The target was peptide methionine sulfoxide reductase MsrB.

Target sequence: MGNSENGGAGAARHPGYDLAPPGDAQRAALVDALSEEERRVLLHHGTEAPFCGVFLDNKHEGTYCCRLCGLPLFRSSAKFDSGTGWPSFFAPFDPAHVRRLHDRSHGMERTEIVCARCGSHLGHVFPDGPPPTFERHCLNSVSLSFVDRGAPWPDPLRRGGAEAASAD

Starting minibinder sequence: SDDDDDDDGSADAIVARLKEFLRDVRESPIDDEEEAEAYMEGLEELVRLIRKAFKDDDGDFEAAKLADDLVYMIRRELRKKLAEALDD

Predicted complex (target, then binder):
Amino acid sequence: MGNSENGGAGAARHPGYDLAPPGDAQRAALVDALSEEERRVLLHHGTEAPFCGVFLDNKHEGTYCCRLCGLPLFRSSAKFDSGTGWPSFFAPFDPAHVRRLHDRSHGMERTEIVCARCGSHLGHVFPDGPPPTFERHCLNSVSLSFVDRGAPWPDPLRRGGAEAASAD
Amino acid sequence: SDDDDDDDGSADAIVARLKEFLRDVRESPIDDEEEAEAYMEGLEELVRLIRKAFKDDDGDFEAAKLADDLVYMIRRELRKKLAEALDD
Repeated sequence: MGNSENGGAGAARHPGYDLAPPGDAQRAALVDALSEEERRVLLHHGTEAPFCGVFLDNKHEGTYCCRLCGLPLFRSSAKFDSGTGWPSFFAPFDPAHVRRLHDRSHGMERTEIVCARCGSHLGHVFPDGPPPTFERHCLNSVSLSFVDRGAPWPDPLRRGGAEAASAD
Repeated sequence: SDDDDDDDGSADAIVARLKEFLRDVRESPIDDEEEAEAYMEGLEELVRLIRKAFKDDDGDFEAAKLADDLVYMIRRELRKKLAEALDD
């Protein structure tokens, strides 16, 4: 019986999360709460130390959300062991929740991925991953927060309603 | 990474060697299992050296991630070529 009684039509599986970016003042407040390491990665395209990220070996069921704005980005069911020092996923929570940017840093062409809502740096995506997508989304743990199945979504933008419903 | 050639044993040198390795693998007509396995062994030795070097050189985590991404690419290419060689 635990269906979507409280939200709009099918909140946990509805097509819409509010992807409008945070306003300047709201963003500034969220940034002020970040650690220096979180700012370096999320805002300045830094990379966390290898094999030190808290989600590298996380096997719990749930959803990885944007550390800054709370948008769901990856499900635990898409996580796989890549043998690298960073957590890897073969698919995003919703393709519309990540944005792809061209990256030519360090003399190599890569595809950067950022949170589609707030623009925070997440990592990179490569076309060398496992089925079914054959993609490898390689993320910084610092860019993510983890929400156990059934727990309420983080709502740091205070948008309420269907988006504040429980994680599936 | 630094501003010039003073640190040529650094992260930049490691990344350059990995880029060359990837190119070599992509361009090589790896025709049999023994050749593919030799490349795999060479890569794993390089990986051990890379992991040791980055453990001792705190703070260049961008280069470390790029190196790991390159290693992943090389392993995928080698596994593909090994599978093709065994399929014949």

All structures and binding outcomes described here were computed, not measured.

## Step 1: E62Q+K65T+L66F+Y72F

Predicted affinity fell with E62Q+K65T+L66F+Y72F, and the starting design was kept. The mutations removed two charges from binder helix 4 and made it more hydrophobic. Neither design had a reliably modelled binding mode, so contacts could not explain the decline.

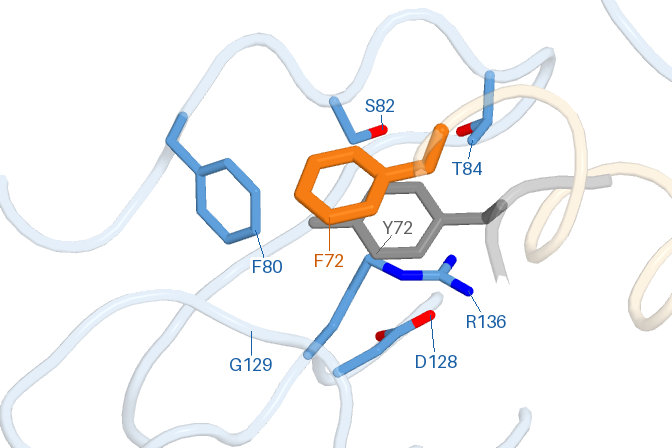
Y72F, with the old side chain in gray, the new one in orange, and target residues including Phe80, Thr84 and Arg136 in blue. Each close-up shows one of several predicted models, with close polar atoms joined by dashes; the text counts only contacts that most of the models share.

## Step 2: K65Y

K65Y was predicted to be neutral and was not adopted. With either lysine or tyrosine at this helix 4 position, the binder's placement remained uncertain.

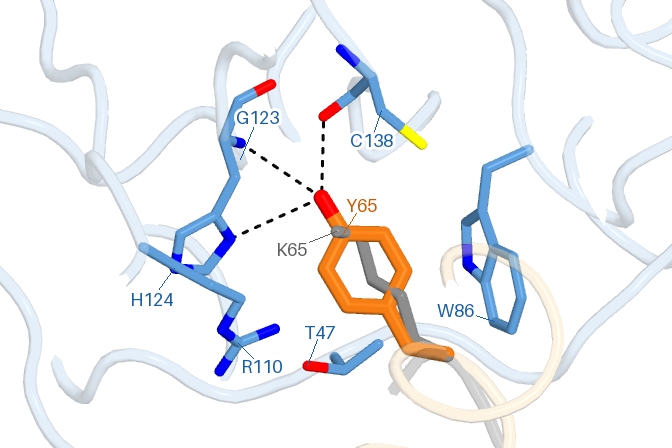
K65Y with target residues including Thr47, Trp86, His124 and Cys138.

## Step 3: K65L

The modelled interaction got weaker with K65L, so the starting design stood. Replacing the charge with a branched hydrocarbon gave no dependable contacts to interpret.

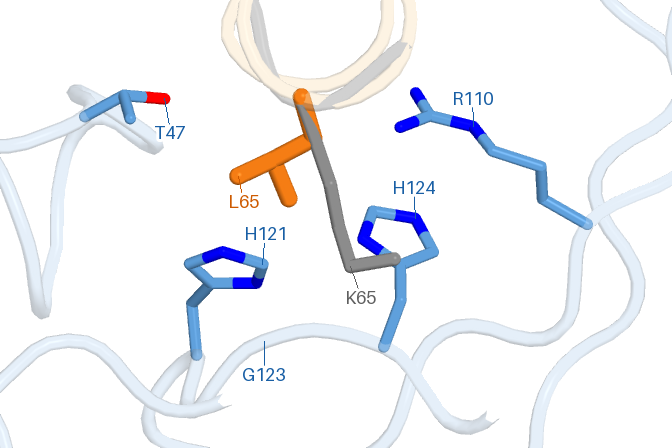
K65L with target Thr47, Arg110 and His124, the old binder superimposed on the new pose.

## Step 4: F61N+D68F+Y72F+K80W

F61N+D68F+Y72F+K80W was predicted to be beneficial and became the best design so far. Binder helix 4 now had a defined place on the target. Its Asn61 hydrogen-bonded to the backbone of target Thr47 and lay against Thr47, Glu48 and Ala49. Binder Phe68 met target Pro50, Phe51, Thr84 and Trp86, while binder Phe72 met target Phe80, Ser82, Thr84, Asp128 and Arg136. Binder Trp80 made no consistent contact.

A phenyl ring at position 68 plausibly suited this largely nonpolar patch better than a carboxylate, which is costly to bury, but no single mutation could be credited.

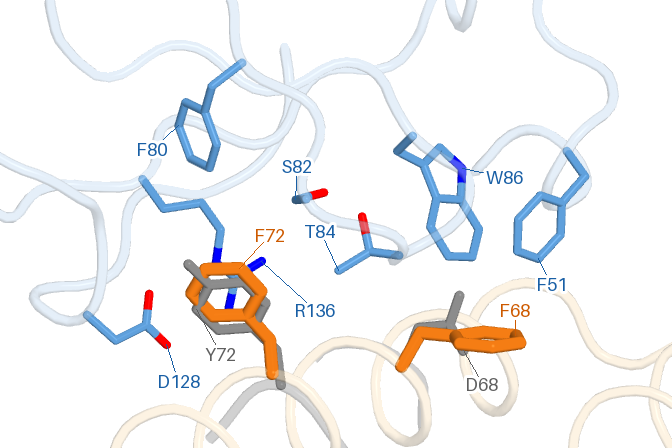
Y72F and D68F with target residues including Phe51, Phe80, Thr84 and Trp86.

## Step 5: E62R+D69E

Predicted affinity was much lower with E62R+D69E, and the pair was discarded. Binder Glu62 had formed a salt bridge with target Arg110, hydrogen-bonded to Thr47 and touched His106. Binder Asp69 had paired with target Arg136 and rested against Phe126. The variant could not be placed reliably. Charge reversal beside target Arg110, the longer acid at binder position 69, or both could have been responsible.

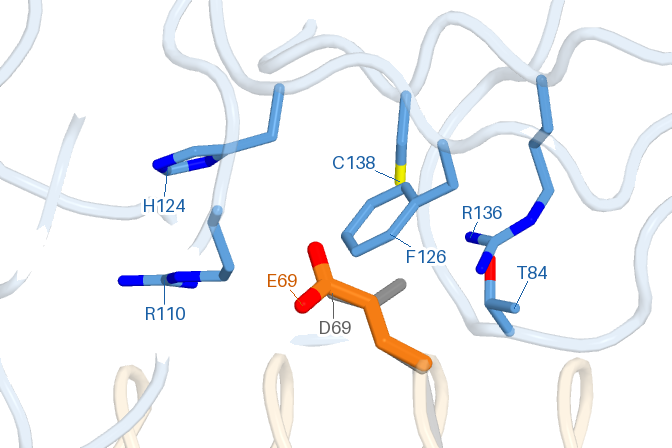
D69E with target Phe126, Arg136 and their neighbours, the variant superimposed on the earlier design's pose.

## Step 6: K65R

K65R was predicted to be harmless but offered no gain, and lysine was retained. Both side chains lay against target Thr47, Trp86 and Cys138. Arginine avoided the lysine's close approach to the like-charged target Arg110, yet it kept a positive charge in the same site, which may explain the similar result.

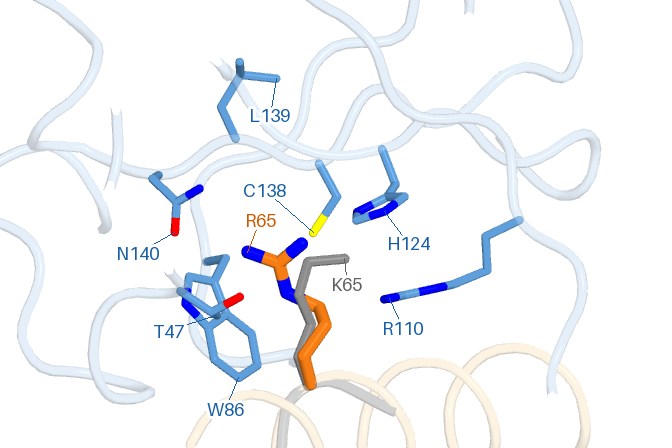
K65R with target residues including Thr47, Trp86, Arg110 and Cys138.

## Step 7: D69E

D69E alone was predicted to be strongly deleterious and was rejected. Binder Asp69 had contacted target Phe126 and Arg136, whereas glutamate left the binding mode unresolved. Since the charge was unchanged, the extra methylene probably did not fit. This mutation could have sufficed for the loss in step 5, leaving the effect of E62R unknown.

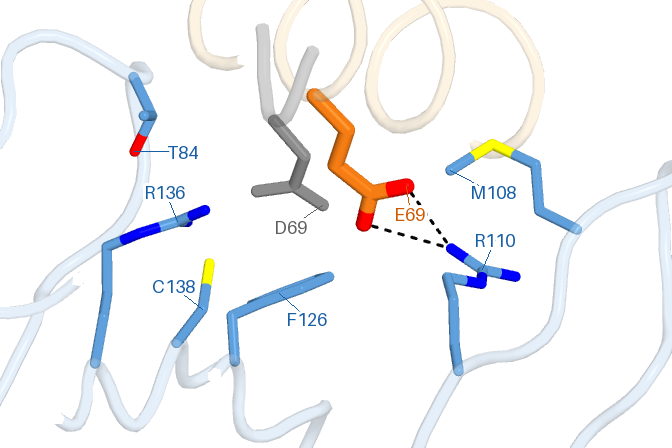
D69E with target residues including Thr84, Phe126 and Arg136.

## Step 8: K19Q+N61A+A64S+L66R

With K19Q+N61A+A64S+L66R, predicted affinity fell, and the step 4 design remained in place. Binder Lys19, in helix 2, and Asn61 had hydrogen-bonded to the target backbone at Gly107 and Thr47, respectively. Binder Ala64 had touched target Pro50, and binder Leu66 had touched target His106 and Met108. The variant had no trustworthy placement. Losing the Asn61 amide or making nonpolar contacts polar may have mattered, but these effects were not separated.

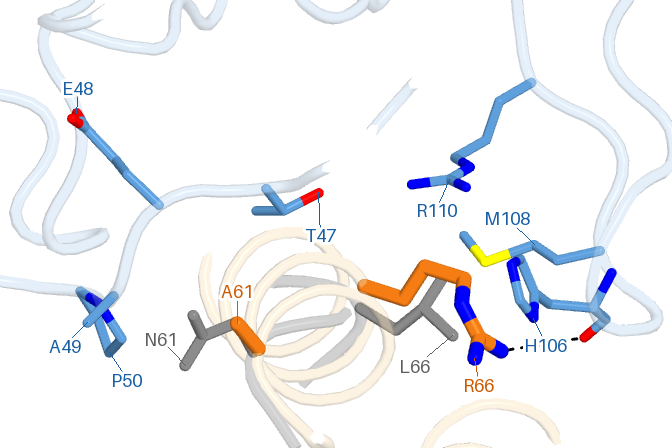
N61A and L66R with target residues including Thr47, Glu48, His106 and Met108.

## Step 9: I50T+R76T

Predicted affinity rose with I50T+R76T, and both mutations were carried forward. Binder position 50, in helix 3, had no persistent target contact before or after. Binder Thr76, like the arginine it replaced, touched target Asp128 and hydrogen-bonded to its backbone. Elsewhere, binder Lys65 gained a hydrogen bond to target His124, while binder Lys19 lost its bond to target Gly107. These small shifts did not clearly explain the gain.

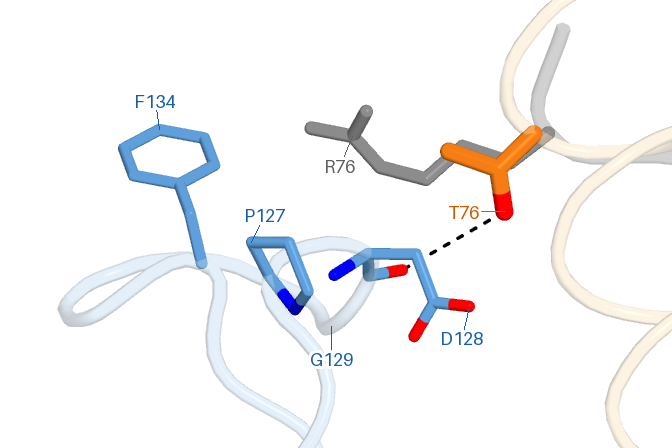
R76T with target Pro127, Asp128, Gly129 and Phe134.

## Step 10: K65F

The modelled interaction got much weaker with K65F, which was dropped. Binder Lys65 had lain against target Thr47, Trp86 and Cys138 and hydrogen-bonded to His124; with phenylalanine, no credible binding mode emerged. Removing the charge near target Arg110 was evidently not enough, perhaps because a bare ring offered the nearby polar groups no partner.

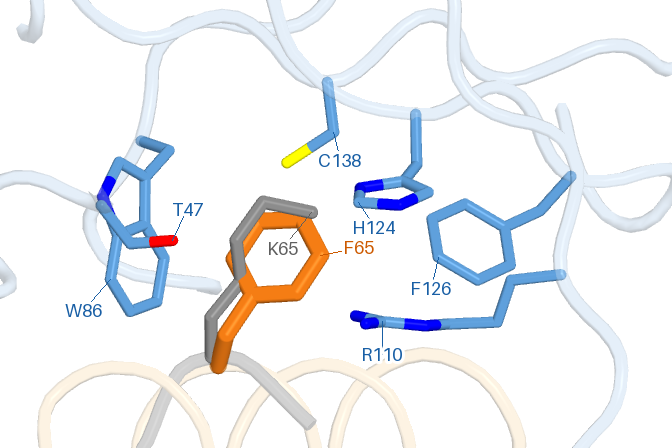
K65F with target residues including Trp86, Arg110, His124 and Cys138.

## Step 11: A64G+F68V+L70M+F72P

A64G+F68V+L70M+F72P was predicted to be very harmful and was not kept. Binder Ala64 and Leu70 had touched target Pro50 and Met108, respectively, and the two phenylalanines had covered the target surface around Thr84. The variant's placement was uncertain. It lacked both rings, and glycine and proline tend to destabilize helices, so several causes were plausible.

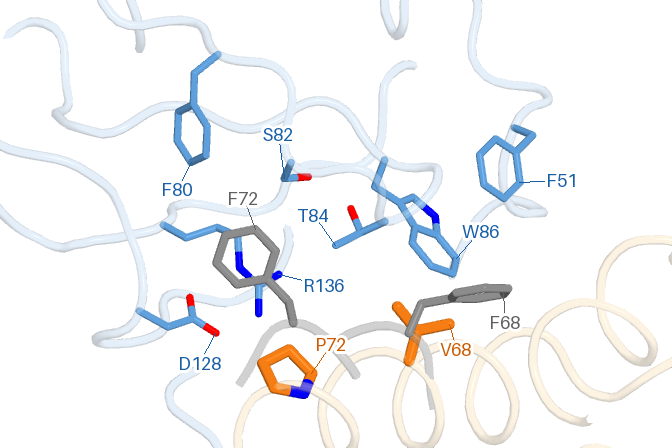
F72P and F68V with target residues including Phe51, Phe80, Thr84 and Trp86.

## Step 12: E62H

Predicted affinity fell sharply with E62H, so glutamate stayed. Binder His62 preserved the hydrogen bond to target Thr47 and the contact with His106, and also touched Gly46. However, the salt bridge to target Arg110 disappeared, suggesting that the negative charge was the important feature here.

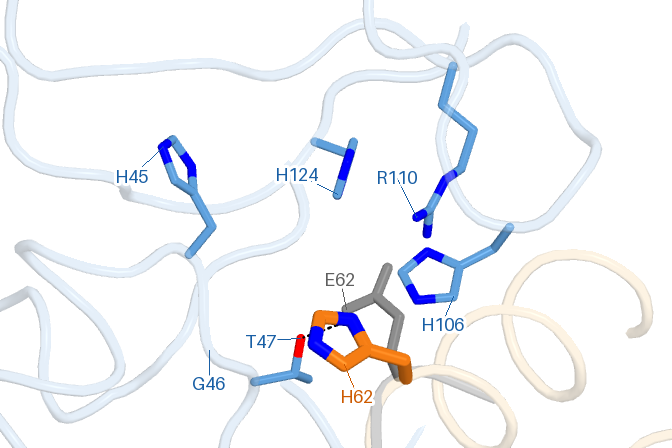
E62H with target residues including Gly46, Thr47, His106 and Arg110.

## Step 13: L66F+F68H+D69E+T76D

L66F+F68H+D69E+T76D gave far lower predicted affinity than the best design so far and was set aside. The original residues had contacted target Met108, Trp86, Arg136 and Asp128, among others; the new ones could not be located with confidence. D69E had already caused a large predicted loss alone. A more polar ring at binder position 68 and an acid beside target Asp128 may have added to it.

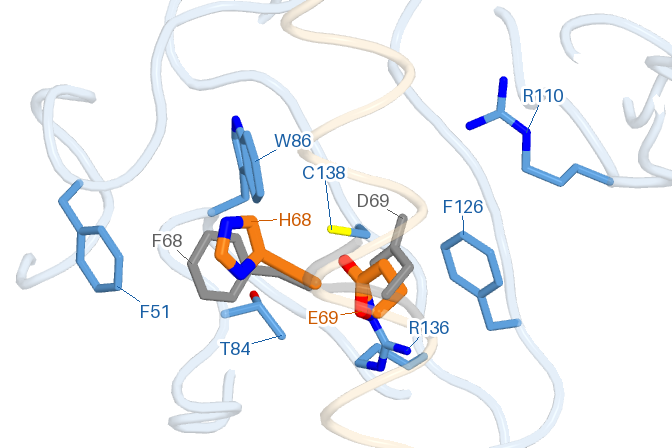
D69E and F68H with target residues including Phe51, Trp86, Phe126 and Arg136.

## Step 14: K65Y

K65Y was predicted to be helpful and gave the new best design so far. Binder Tyr65 kept the contacts with target Thr47, Trp86 and Cys138 and the hydrogen bond to His124. It also lay against target His124, added hydrogen bonds to the backbones of His124 and Cys138, and removed the like charge near Arg110. Binder Met73 lost contact with target Met108.

The contrast with phenylalanine pointed to the hydroxyl group. The same mutation had been predicted to be neutral in step 2, possibly because helix 4 then lacked the contacts needed to position it.

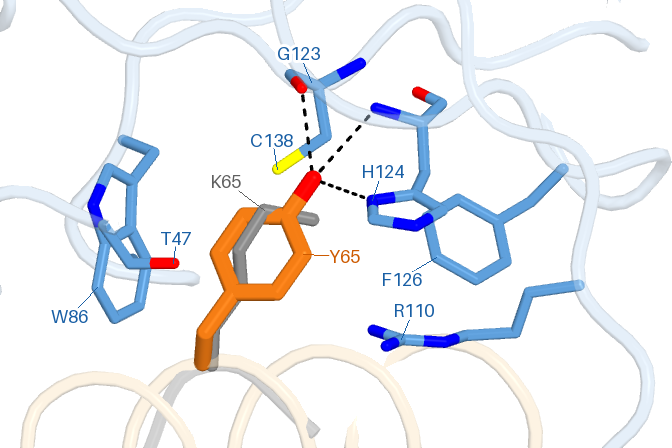
K65Y with target residues including Trp86, Arg110, His124 and Cys138.

## Step 15: F68Q

F68Q made the modelled interaction much weaker and was rejected. Binder Phe68 had nestled against target Phe51, Thr84 and Trp86, and without it no clear binding mode remained. A flexible polar amide was probably a poor substitute for a ring on this aromatic surface.

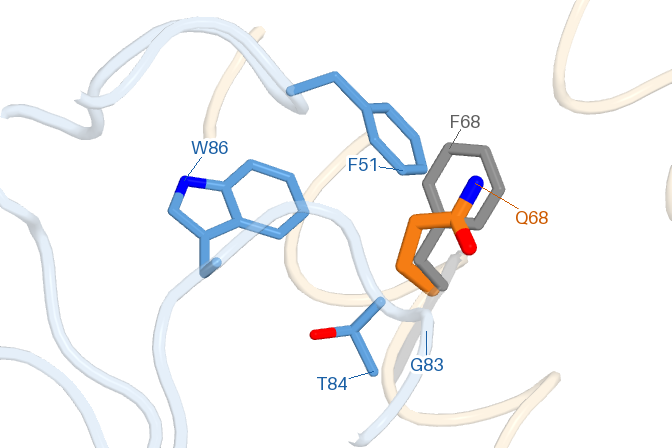
F68Q with target Phe51, Gly83, Thr84 and Trp86.

## Step 16: F72L

F72L was predicted to be highly deleterious, and phenylalanine was retained. Binder Phe72 had contacted target Phe80, Ser82, Thr84, Asp128 and Arg136. The variant bound differently in the model, with its Leu72 against target Trp86, Phe126 and Cys138. Hydrophobicity alone seemed insufficient; the larger, flat ring may have held the helix in place.

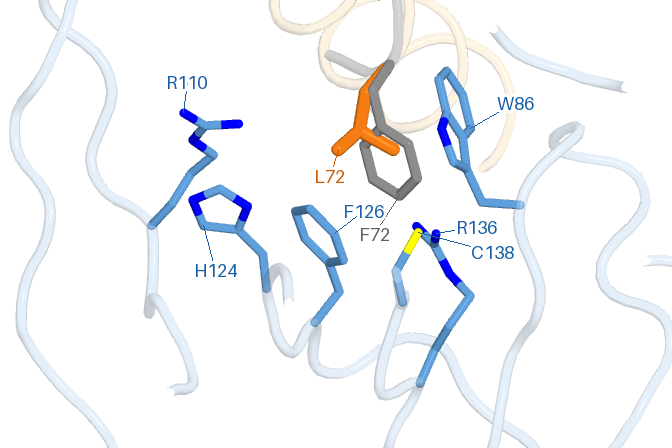
F72L with target Trp86, Phe126 and Cys138, the old binder superimposed on the new pose.

## Step 17: D69N

Predicted affinity rose greatly with D69N, which was carried forward. Binder Asn69 stayed against target Phe126 and replaced the salt bridge to Arg136 with a hydrogen bond. Binder Phe68 also regained contact with target Pro50. Unlike glutamate, asparagine preserved the length of aspartate, and its neutral amide was probably less costly to shield from water beside an aromatic ring.

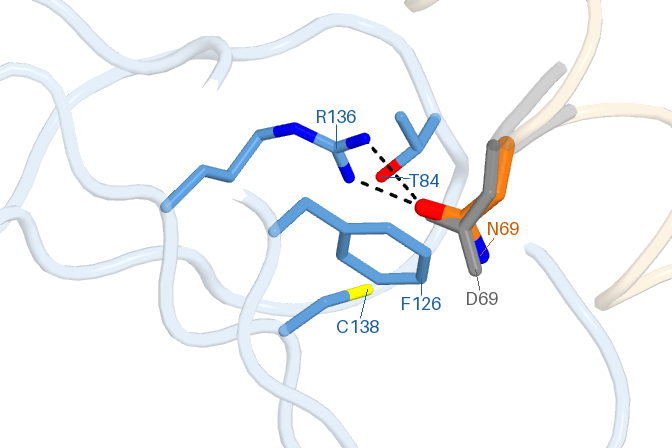
D69N with target Thr84, Phe126, Arg136 and Cys138.

## Step 18: M73R

M73R left predicted affinity about the same and was not adopted. Binder Met73 had rested on target Phe126, whereas arginine only grazed target Asp128. The methionine contact therefore appeared to contribute little.

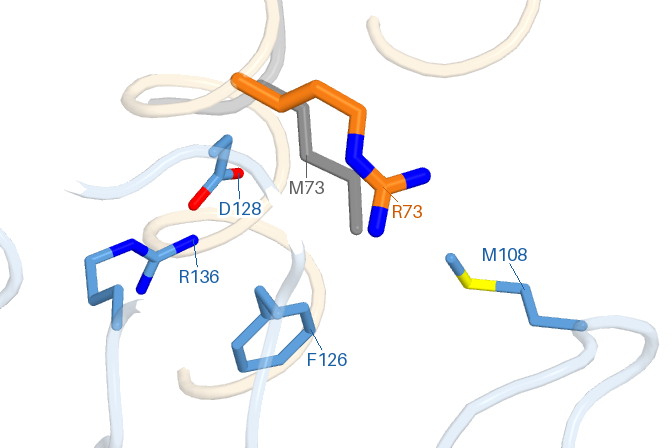
M73R with target Met108, Phe126, Asp128 and Arg136.

## Final design and target preferences

The best design overall came from step 17 and carried I50T+F61N+K65Y+D68F+D69N+Y72F+R76T+K80W. Its predicted affinity was far higher than that of the start, and its interface was modelled with confidence.

Final sequence: SDDDDDDDGSADAIVARLKEFLRDVRESPIDDEEEAEAYMEGLEELVRLTRKAFKDDDGDNEAAYLAFNLVFMIRTELRWKLAEALDD

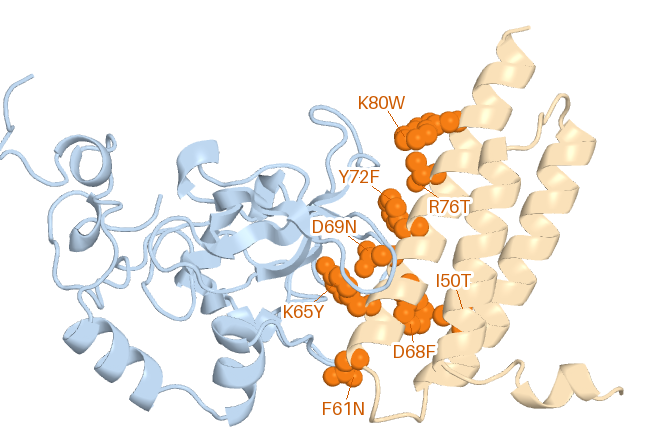
The final complex, with the target in pale blue, the binder in pale orange and side chains that differ from the start as orange spheres.

The predictions favored an interface carried by binder helix 4, with the clearest evidence at five positions. Glu62 supplied an acid for target Arg110. Tyr65 provided a ring with a hydrogen-bonding hydroxyl near target His124 and Cys138. Phe68 and Phe72 laid nonpolar rings on the target surface around Thr84, and Asn69 offered a short, neutral amide to target Arg136. Binder Asn61, Ala64, Leu66, Leu70, Thr76 and Trp80, with Lys19 from helix 2, added contacts that were never tested individually, while position 73 tolerated arginine.

The predictions disfavored replacing the binder's acid at position 62 with histidine, placing a purely hydrophobic side chain at 65, lengthening the acid at 69, and removing the ring at 68 or 72.